# Fitting a helical minibinder to an acidic phosphoesterase surface

How do you grip a surface whose side chains mostly prefer water? This site on a Megamonas phosphoesterase is rich in aspartates, with a few nonpolar residues among them and lysines at the edge. A binder has to make up for the water it displaces from charged groups while fitting the nonpolar surface between them.

The target sequence: MKIGIMSDSHHDLSAIDDAICLADDVDCWLHAGDSIDDAGYLADVSKKPVYAVPGNIDWFSTKPKEILVEIAGKKIFLTHGHKYNVKWTTKYLYEQASKLGADIIVYGHSHVGNEEHVNDKIIINPGSVSEPRDGLDPSFMIIDINNEKINLQRIFLK

The starting design, a 66-residue minibinder: MTIAQLWRAADADNVPSLIAKLRAIFSSDPDPSAKSRRRQQAAMPRIVRKLMKKMKEKQRRRRRRQ

Structure prediction before any mutation:
């Protein structure tokens, strides 16, 4: 099972097209917000299922701000992360996701790629596919889940 | 076929052929909304341009190595 993960596309449709082209045969996508409309575009063009949450620019969205989905036997907590101060710490994000029994925790908002292994959990930010703030190229991630083994790779657009 | 598969497999192709392949990928969805159709139509020339650039770059690398 392969899962594409992107965030903070900020209406850059060409960056989303790049990610779609560069992605391996993913089974679905996660979009961690900014914006929900971009997640709709991703679904329409990639022809893959997309799980998405609103970000801080999605003022009028009625979609849940965070979701817990089960894919290939792993519970994935998806949030934009702005309510957890993720630019400063992942502590509060980890605490909330752990209460919900998450195995994998996906967030965005900071435009900074991150991979943390805390106990038996993995905390992931794919960076911004459009406007990175970590001094690197725009990026997304792929999670490969096979027989309880999780492999993660960050894919750069350039 | 997916767009990612088309991206990896693209070699010695042309604009009309790439358009036909992308249309086939999009037509596999039985009932797209009007918004979905507009997005797909707008994406097609961008994706074709990216594919053509990739194929031309791959061709230049082969010549330099030979």
């Amino acid at each position: 099972m392969k899962i594409g993960i992107m965030s903070d596309s900020h209406h850059d449709l060409s960056a989303i097209d790049d990610a779609i082209c560069l992605a391996d045969d993913v089974d679905c996508w996660l979009h961690a917000g900014d914006s929900i409309d971009d997640a709709g575009y991703l679904a329409d063009v990639s022809k893959k299922p997309v799980y998405a949450v609103p970000g801080n620019i999605d003022w009028f969205s009625t979609k849940p701000k965070e979701i817990l989905v089960e894919i290939a036997g792993k519970k994935i907590f998806l949030t934009h992360g702005h309510k957890y101060n993720v630019k400063w710490t992942t502590k509060y994000l980890y605490e909330q996701a752990s209460k919900l029994g998450a195995d994998i925790i996906v967030y965005g908002h900071s435009h900074v790629g991150n991979e943390e292994h805390v106990n038996d959990k993995i905390i992931i930010n794919p960076g911004s596919v459009s406007e990175p703030r970590d001094g690197l190229d725009p990026s997304f991630m792929i999670i490969d889940i096979n027989n309880e083994k999780i492999n993660l790779q960050r894919i750069f657009l350039k | 076929m997916t767009i990612a598969q088309l991206w990896r497999a693209a070699d010695a192709d042309n604009v009309p052929s790439l358009i036909a392949k992308l249309r086939a990928i999009f037509s596999s969805d039985p009932d797209p909304s009007a918004k979905s159709r507009r997005r797909q139509q707008a994406a097609m020339p961008r994706i074709v341009r990216k594919l053509m650039k990739k194929m031309k770059e791959k061709q230049r690398r082969r010549r330099r190595r030979q």

All structures and binding effects here came from computation, and none was measured. Each variant was built from, and compared with, the best design so far, called the parent.

## Ser36Ala and Arg46Met

We begin on the binder's third helix. Ser36 hydrogen-bonded to target Asp44, while Arg46 formed a salt bridge with target Asp17 and a hydrogen bond to Tyr41. Replacing both was predicted to impair binding severely. No reliable pose emerged. Methionine cannot pair with a carboxylate, which may have mattered.

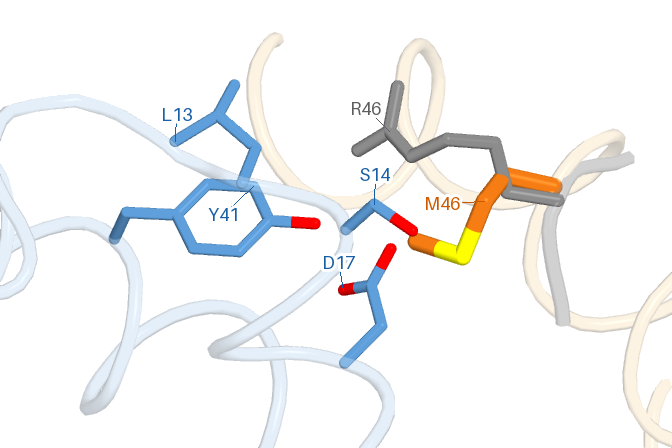
Arg46Met laid onto the parent's pose near target Asp17 and Tyr41, with the old side chain gray, the new one orange and target residues blue. Here and below, any dashes link polar atoms that lie close in one sampled model; the text goes by what most predictions agree on, which may be fewer bonds.

## Arg8Lys and Phe26Ile

Arg8, on the first helix, paired with target Asp24; Phe26, on the second, rested on target Val45 and Lys47. The variant was predicted to be very damaging. Lys8 preserved the salt bridge, whereas Ile26 made only a backbone hydrogen bond to Lys47. Perhaps isoleucine's branched shape fitted poorly, though neither change was tested alone.

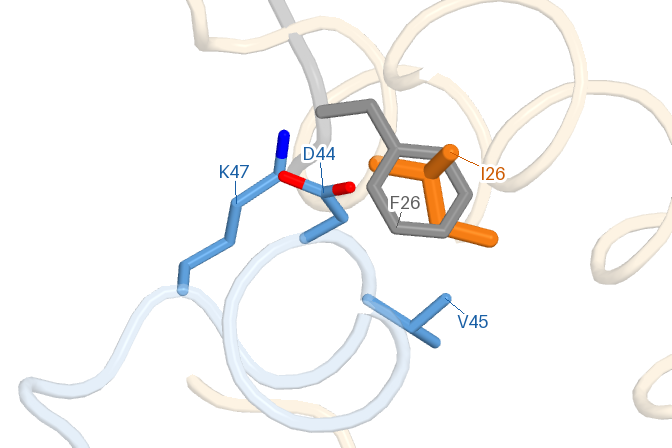
Phe26Ile beside target Val45 and Lys47.

## Gln5His and Ser36Glu

Gln5 hydrogen-bonded to target Asp25, as Ser36 did to Asp44. Changing them was predicted to impair binding greatly, and the model could not place the binder with confidence. A glutamate facing Asp44 would plausibly be repelled.

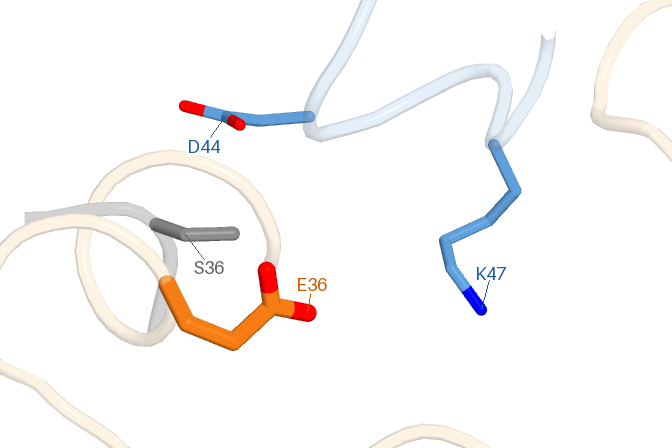
Ser36Glu laid onto the parent's pose near target Asp44 and Lys47.

## Phe26Ile and Arg39Lys

Phe26 lay on target Val45 and Lys47. Arg39 bridged target Asp37 and Asp44, hydrogen-bonded to the backbone of Asp37 and Gly40, and leaned on Tyr41. This pair was predicted to be highly damaging and gave no dependable pose. Ile26 had now appeared in two poor variants, so we cannot simply blame the lysine.

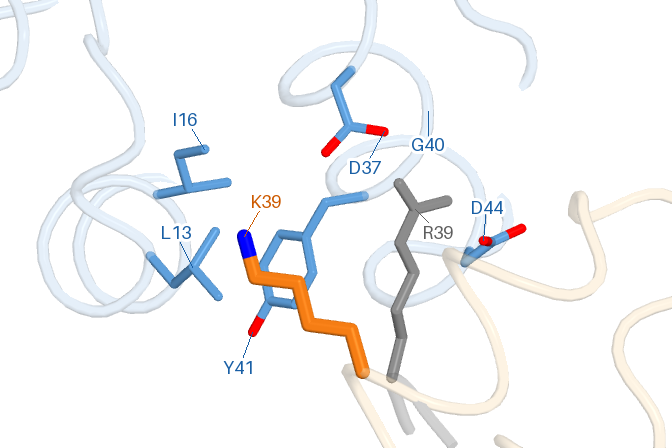
Arg39Lys laid onto the parent's pose near target Asp37, Tyr41 and Asp44.

## Trp7Tyr and Gln40Arg

Trp7 sat against target Cys21, and Gln40 hydrogen-bonded to the backbone of target Asp44. These changes were predicted to improve binding, and the variant became the parent. Tyr7 touched Leu22 as well as Cys21, and Arg40 retained the backbone bond. The smaller ring may have fitted better, or the added positive charge may have suited the acidic surface.

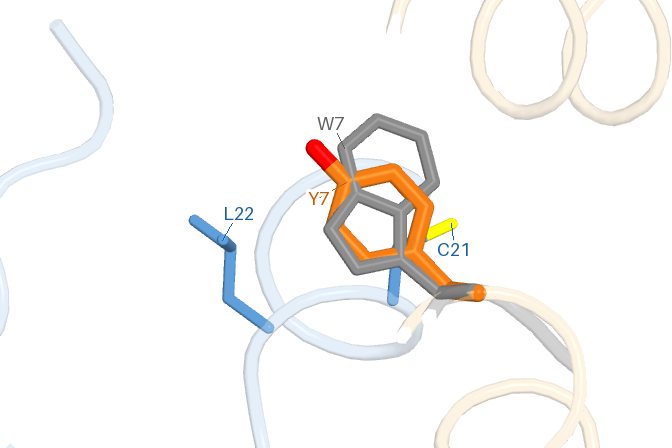
Trp7Tyr beside target Cys21 and Leu22.

## Phe26Leu and Arg46Phe

Phe26 now rested on target Val45, while Arg46 engaged target Ser14, Asp17 and Tyr41. The substitutions were predicted to impair binding sharply, leaving no trustworthy pose. As with methionine, removing the charge opposite Asp17 was a plausible cause.

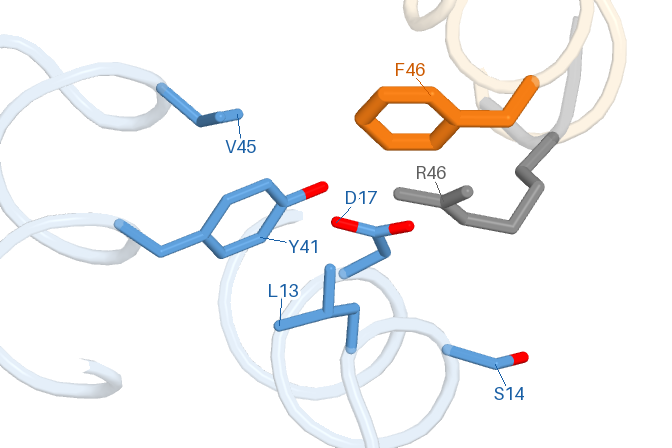
Arg46Phe near target Ser14, Asp17 and Tyr41.

## Tyr7Ile and Ser28Gln

Tyr7 covered target Cys21 and Leu22, and Ser28 hydrogen-bonded to target Lys47. The result was predicted to be very damaging. Ile7 reached only Cys21, Gln28 found no lasting partner, and binder Ile3 lost target Val45. Losses across the interface suggested that the binder had shifted.

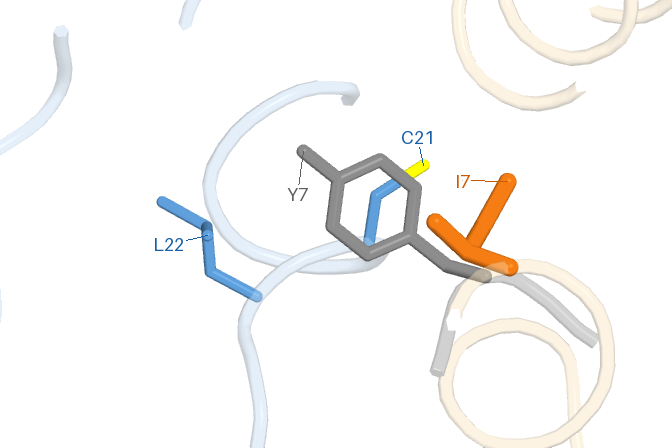
Tyr7Ile beside target Cys21 and Leu22.

## Ile25Phe and Ser36Ala

Ile25, on the second helix, made a backbone hydrogen bond to target Lys47; Ser36 by now simply lay against target Asp44. Together, the changes were predicted to be advantageous, and both were carried forward. Phe25 kept the bond and also packed against Lys47, as did binder Arg40, while Ala36 stayed on Asp44. Lysine's hydrocarbon stem is a good surface for a ring, which may explain the gain. Alanine's acceptability here also pointed to Arg46Met as the earlier problem.

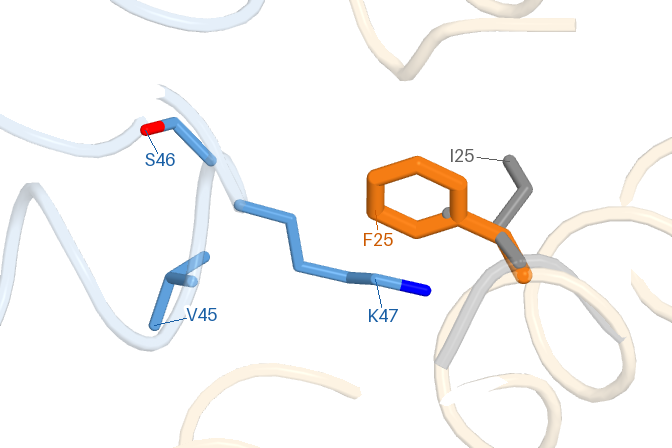
Ile25Phe beside target Val45, Ser46 and Lys47.

## Gln5Phe and Lys50Arg

Gln5 hydrogen-bonded to target Asp25. Lys50, on the third helix, paired with target Asp18 and hydrogen-bonded to Ser14. Exchanging them was predicted to impair binding badly, with no convincing pose. Phenylalanine cannot donate glutamine's hydrogen bond, and arginine's bulkier tip may not have fitted.

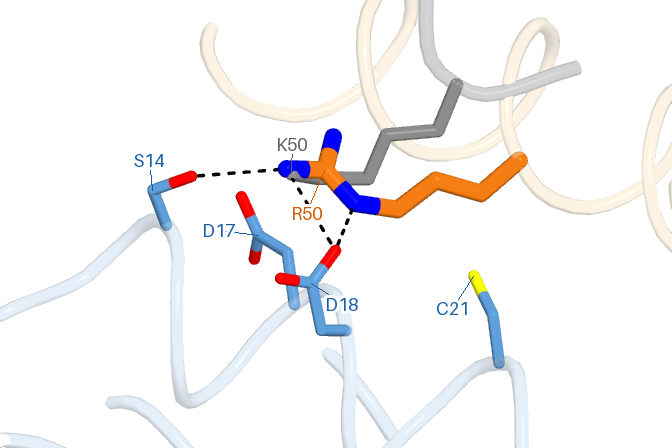
Lys50Arg near target Ser14, Asp17 and Asp18.

## Phe26Leu and Ile47Leu

Phe26 contacted target Val45, and binder Ile47 lay against target Asp17. The two leucines were predicted to be tolerated, without displacing the parent. Leu47 kept its contact, while Leu26 only grazed Val45 and Lys47. Close packing at position 26 thus seemed dispensable in this parent, making Arg46Phe the likelier culprit in its earlier pairing with Leu26.

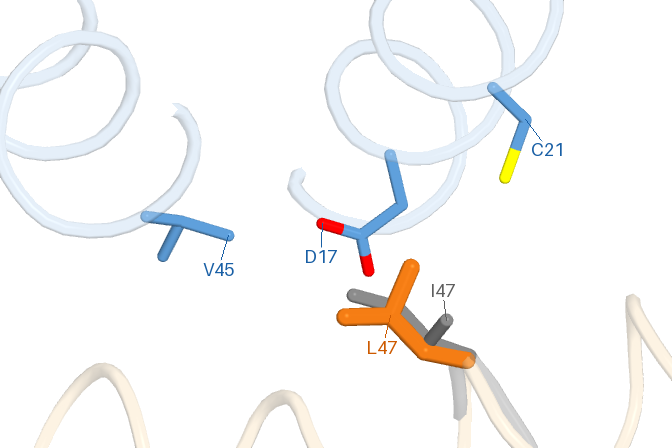
Ile47Leu near target Asp17, Cys21 and Val45.

## Lys35Gln and Arg39Asn

Both of these third-helix residues formed salt bridges with target Asp37, and Arg39 also held Gly40, Tyr41 and Asp44. Removing both charges was predicted to leave binding about unchanged, so the parent stayed. Gln35 scarcely reached Asp44, but Asn39 hydrogen-bonded to it and packed on Tyr41. Exposed salt bridges often gain little over hydration, which could explain why these were expendable.

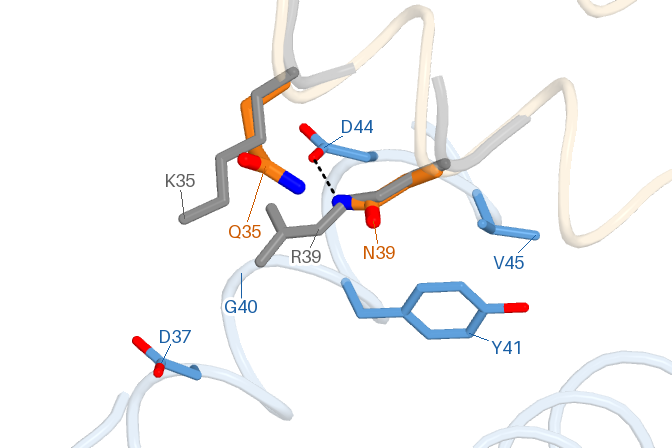
Arg39Asn and Lys35Gln near target Asp37, Tyr41 and Asp44.

## Ile3Lys and Lys50Gln

Ile3, on the first helix, nestled among target Ile20, Cys21 and Val45, while Lys50 engaged target Ser14, Asp17 and Asp18. The variant was predicted to be severely damaging, and its pose was unresolved. It put a charge at a nonpolar patch and removed one from an acidic patch; either could have been enough.

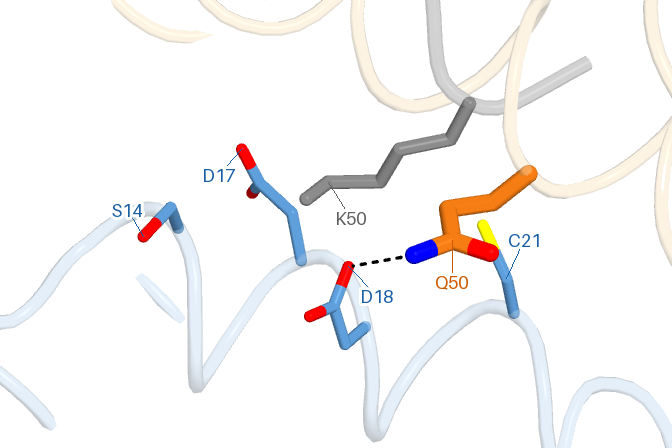
Lys50Gln near target Ser14, Asp17 and Asp18.

## Phe25Trp and Arg39Val

Phe25 lay along target Lys47, and Arg39 spanned target Asp37 to Asp44. These changes were predicted to impair binding markedly. Trp25 kept Lys47 and added Ser46, and Val39 touched Tyr41 and Asp44, but binder Ile3 lost target Val45. The larger ring may have displaced the binder, or valine may have poorly suited its polar surroundings.

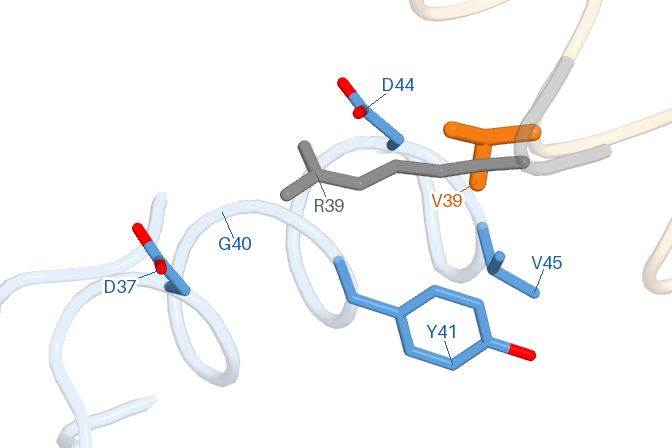
Arg39Val near target Asp37, Tyr41 and Asp44.

## Lys35Gln and Arg39Tyr

Again the changes fell on Lys35, paired with target Asp37, and Arg39, paired with both Asp37 and Asp44. This combination was predicted to be tolerated, and the parent was retained. Gln35 hydrogen-bonded to Asp44, and Tyr39 lay against Tyr41 and Asp44. Apparently, neutral residues could serve here while one still offered Asp44 a hydrogen bond.

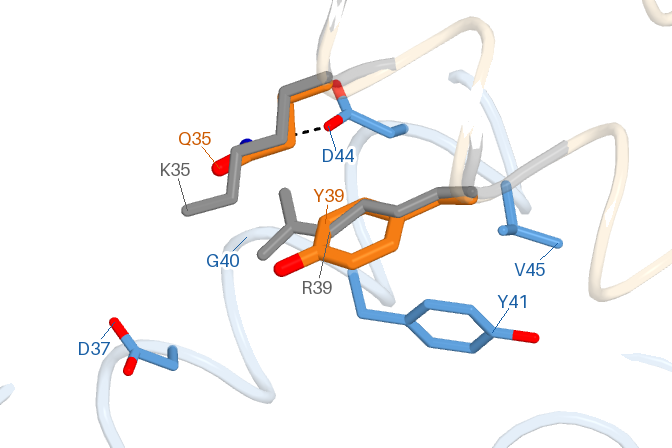
Arg39Tyr and Lys35Gln near target Asp37, Tyr41 and Asp44.

## Ile3Phe and Phe25Gln

Ile3 fitted against target Ile20, Cys21 and Val45, and Phe25 against target Lys47. Replacing them was predicted to be strongly damaging. Phe3 touched only Val45, Gln25 made no persistent contact, and binder Phe26 and Ser28 lost their partners. Both the nonpolar patch and the hold on Lys47 seemed to have loosened.

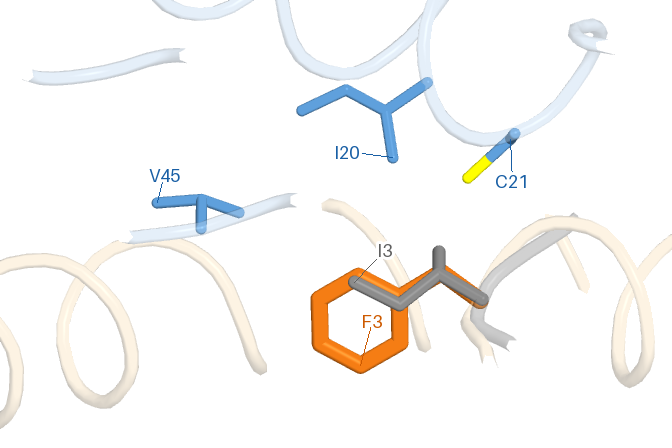
Ile3Phe near target Ile20, Cys21 and Val45.

## Ser28Glu and Arg40Met

Ser28 hydrogen-bonded to target Lys47; Arg40 packed on that lysine and bonded to the backbone of target Asp44. The pair was predicted to impair binding greatly. Glu28 hardly met Lys47, despite their opposite charges. Met40 packed on Val45 and Lys47 without the backbone bond, and binder Ile3 lost target Ile20 and Val45. Making the binder less positive may also have hurt.

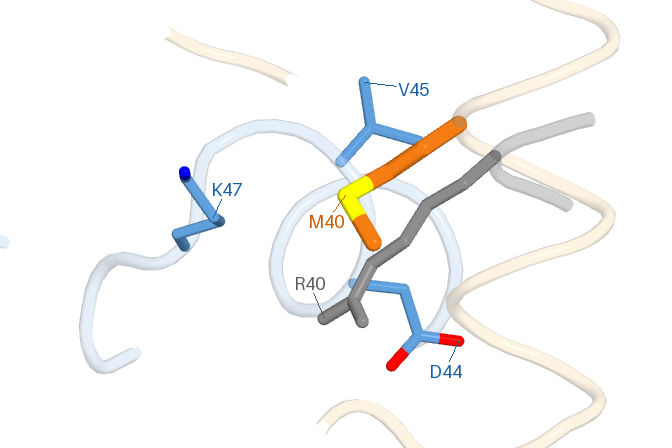
Arg40Met near target Asp44, Val45 and Lys47.

## Ala36Tyr and Arg39Asn

Ala36 sat against target Asp44, beside Arg39 and its network with target Asp37, Gly40, Tyr41 and Asp44. This variant was predicted to be very damaging. Tyr36 still touched Asp44, and Asn39 made the same contacts as when it was tolerated alongside Gln35. That cast suspicion on the bulk of Tyr36, although the contacts themselves did not explain the loss.

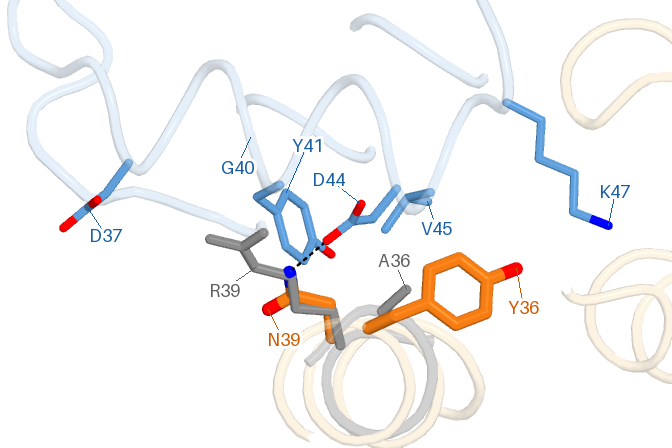
Arg39Asn and Ala36Tyr near target Asp37, Tyr41 and Asp44.

## Lys35Ile and Ala43Lys

Lys35 paired with target Asp37, and Ala43, further along the third helix, sat on target Val45. The changes were predicted to impair binding severely, and no credible pose was found. Since position 35 had done without its charge before, a long, charged residue crowding Val45 seemed the likelier cause.

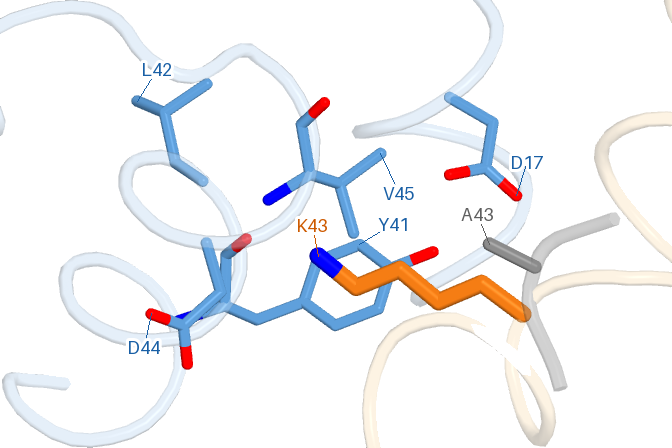
Ala43Lys laid onto the parent's pose near target Tyr41 and Val45.

## Arg39His and Arg40Tyr

Arg39 bridged target Asp37 and Asp44, while Arg40 contacted target Lys47 and the Asp44 backbone. Two rings in their place were predicted to be highly damaging, and the binder's position was uncertain. Position 39 had already accepted a ring, so losing Arg40's hydrogen bond or charge may have mattered more.

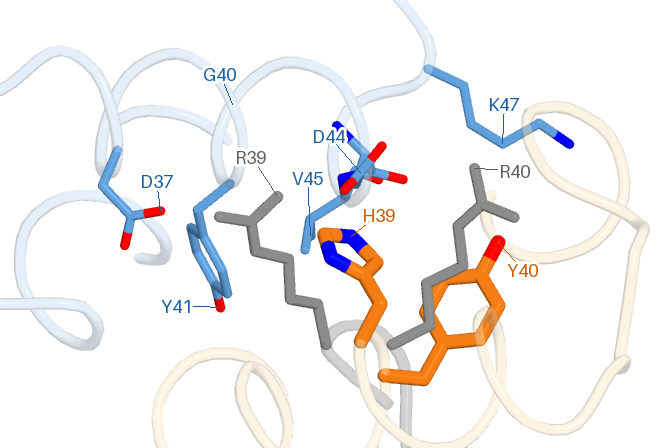
Arg39His and Arg40Tyr laid onto the parent's pose near target Asp37, Asp44 and Lys47.

## What this target wants from a binder

The best design carried Trp7Tyr, Ile25Phe, Ser36Ala and Gln40Arg. It had a confidently modelled interface and was predicted to bind better than the starting design.

Its sequence: MTIAQLYRAADADNVPSLIAKLRAFFSSDPDPSAKARRRRQAAMPRIVRKLMKKMKEKQRRRRRRQ

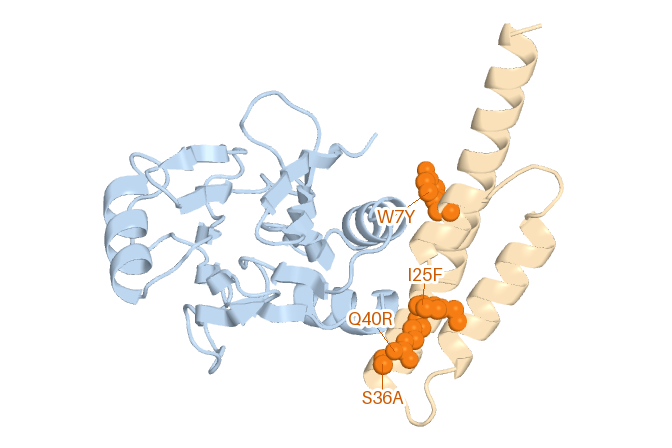
The final complex, with the target pale blue, the binder pale orange and side chains that differ from the start as orange spheres.

Because changes came in pairs, each preference is an inference. The predictions favor a close nonpolar fit: binder Ile3 on target Ile20, Cys21 and Val45, a tyrosine at position 7 over Cys21, and a small Ala43 on Val45. At target Lys47, they favor binder Phe25 along the side chain and a short hydrogen-bonding residue, Ser28, nearby.

Among the acids, they favor binder Arg46 at target Asp17, Lys50 at Asp18 and Gln5 at Asp25, with a hydrogen-bond donor such as Arg40 at the Asp44 backbone. Binder Arg8 paired with target Asp24, though its importance remained unclear. Positions 35 and 39 accepted certain neutral polar pairs despite their parent residues' extensive contacts, and positions 26 and 47 accepted leucine.

The predictions argue against charges on the nonpolar patch, added glutamates, bulk at position 36, isoleucine at 26 and nonpolar replacements for Arg46. Whether any of these designs really binds remains a question for experiment.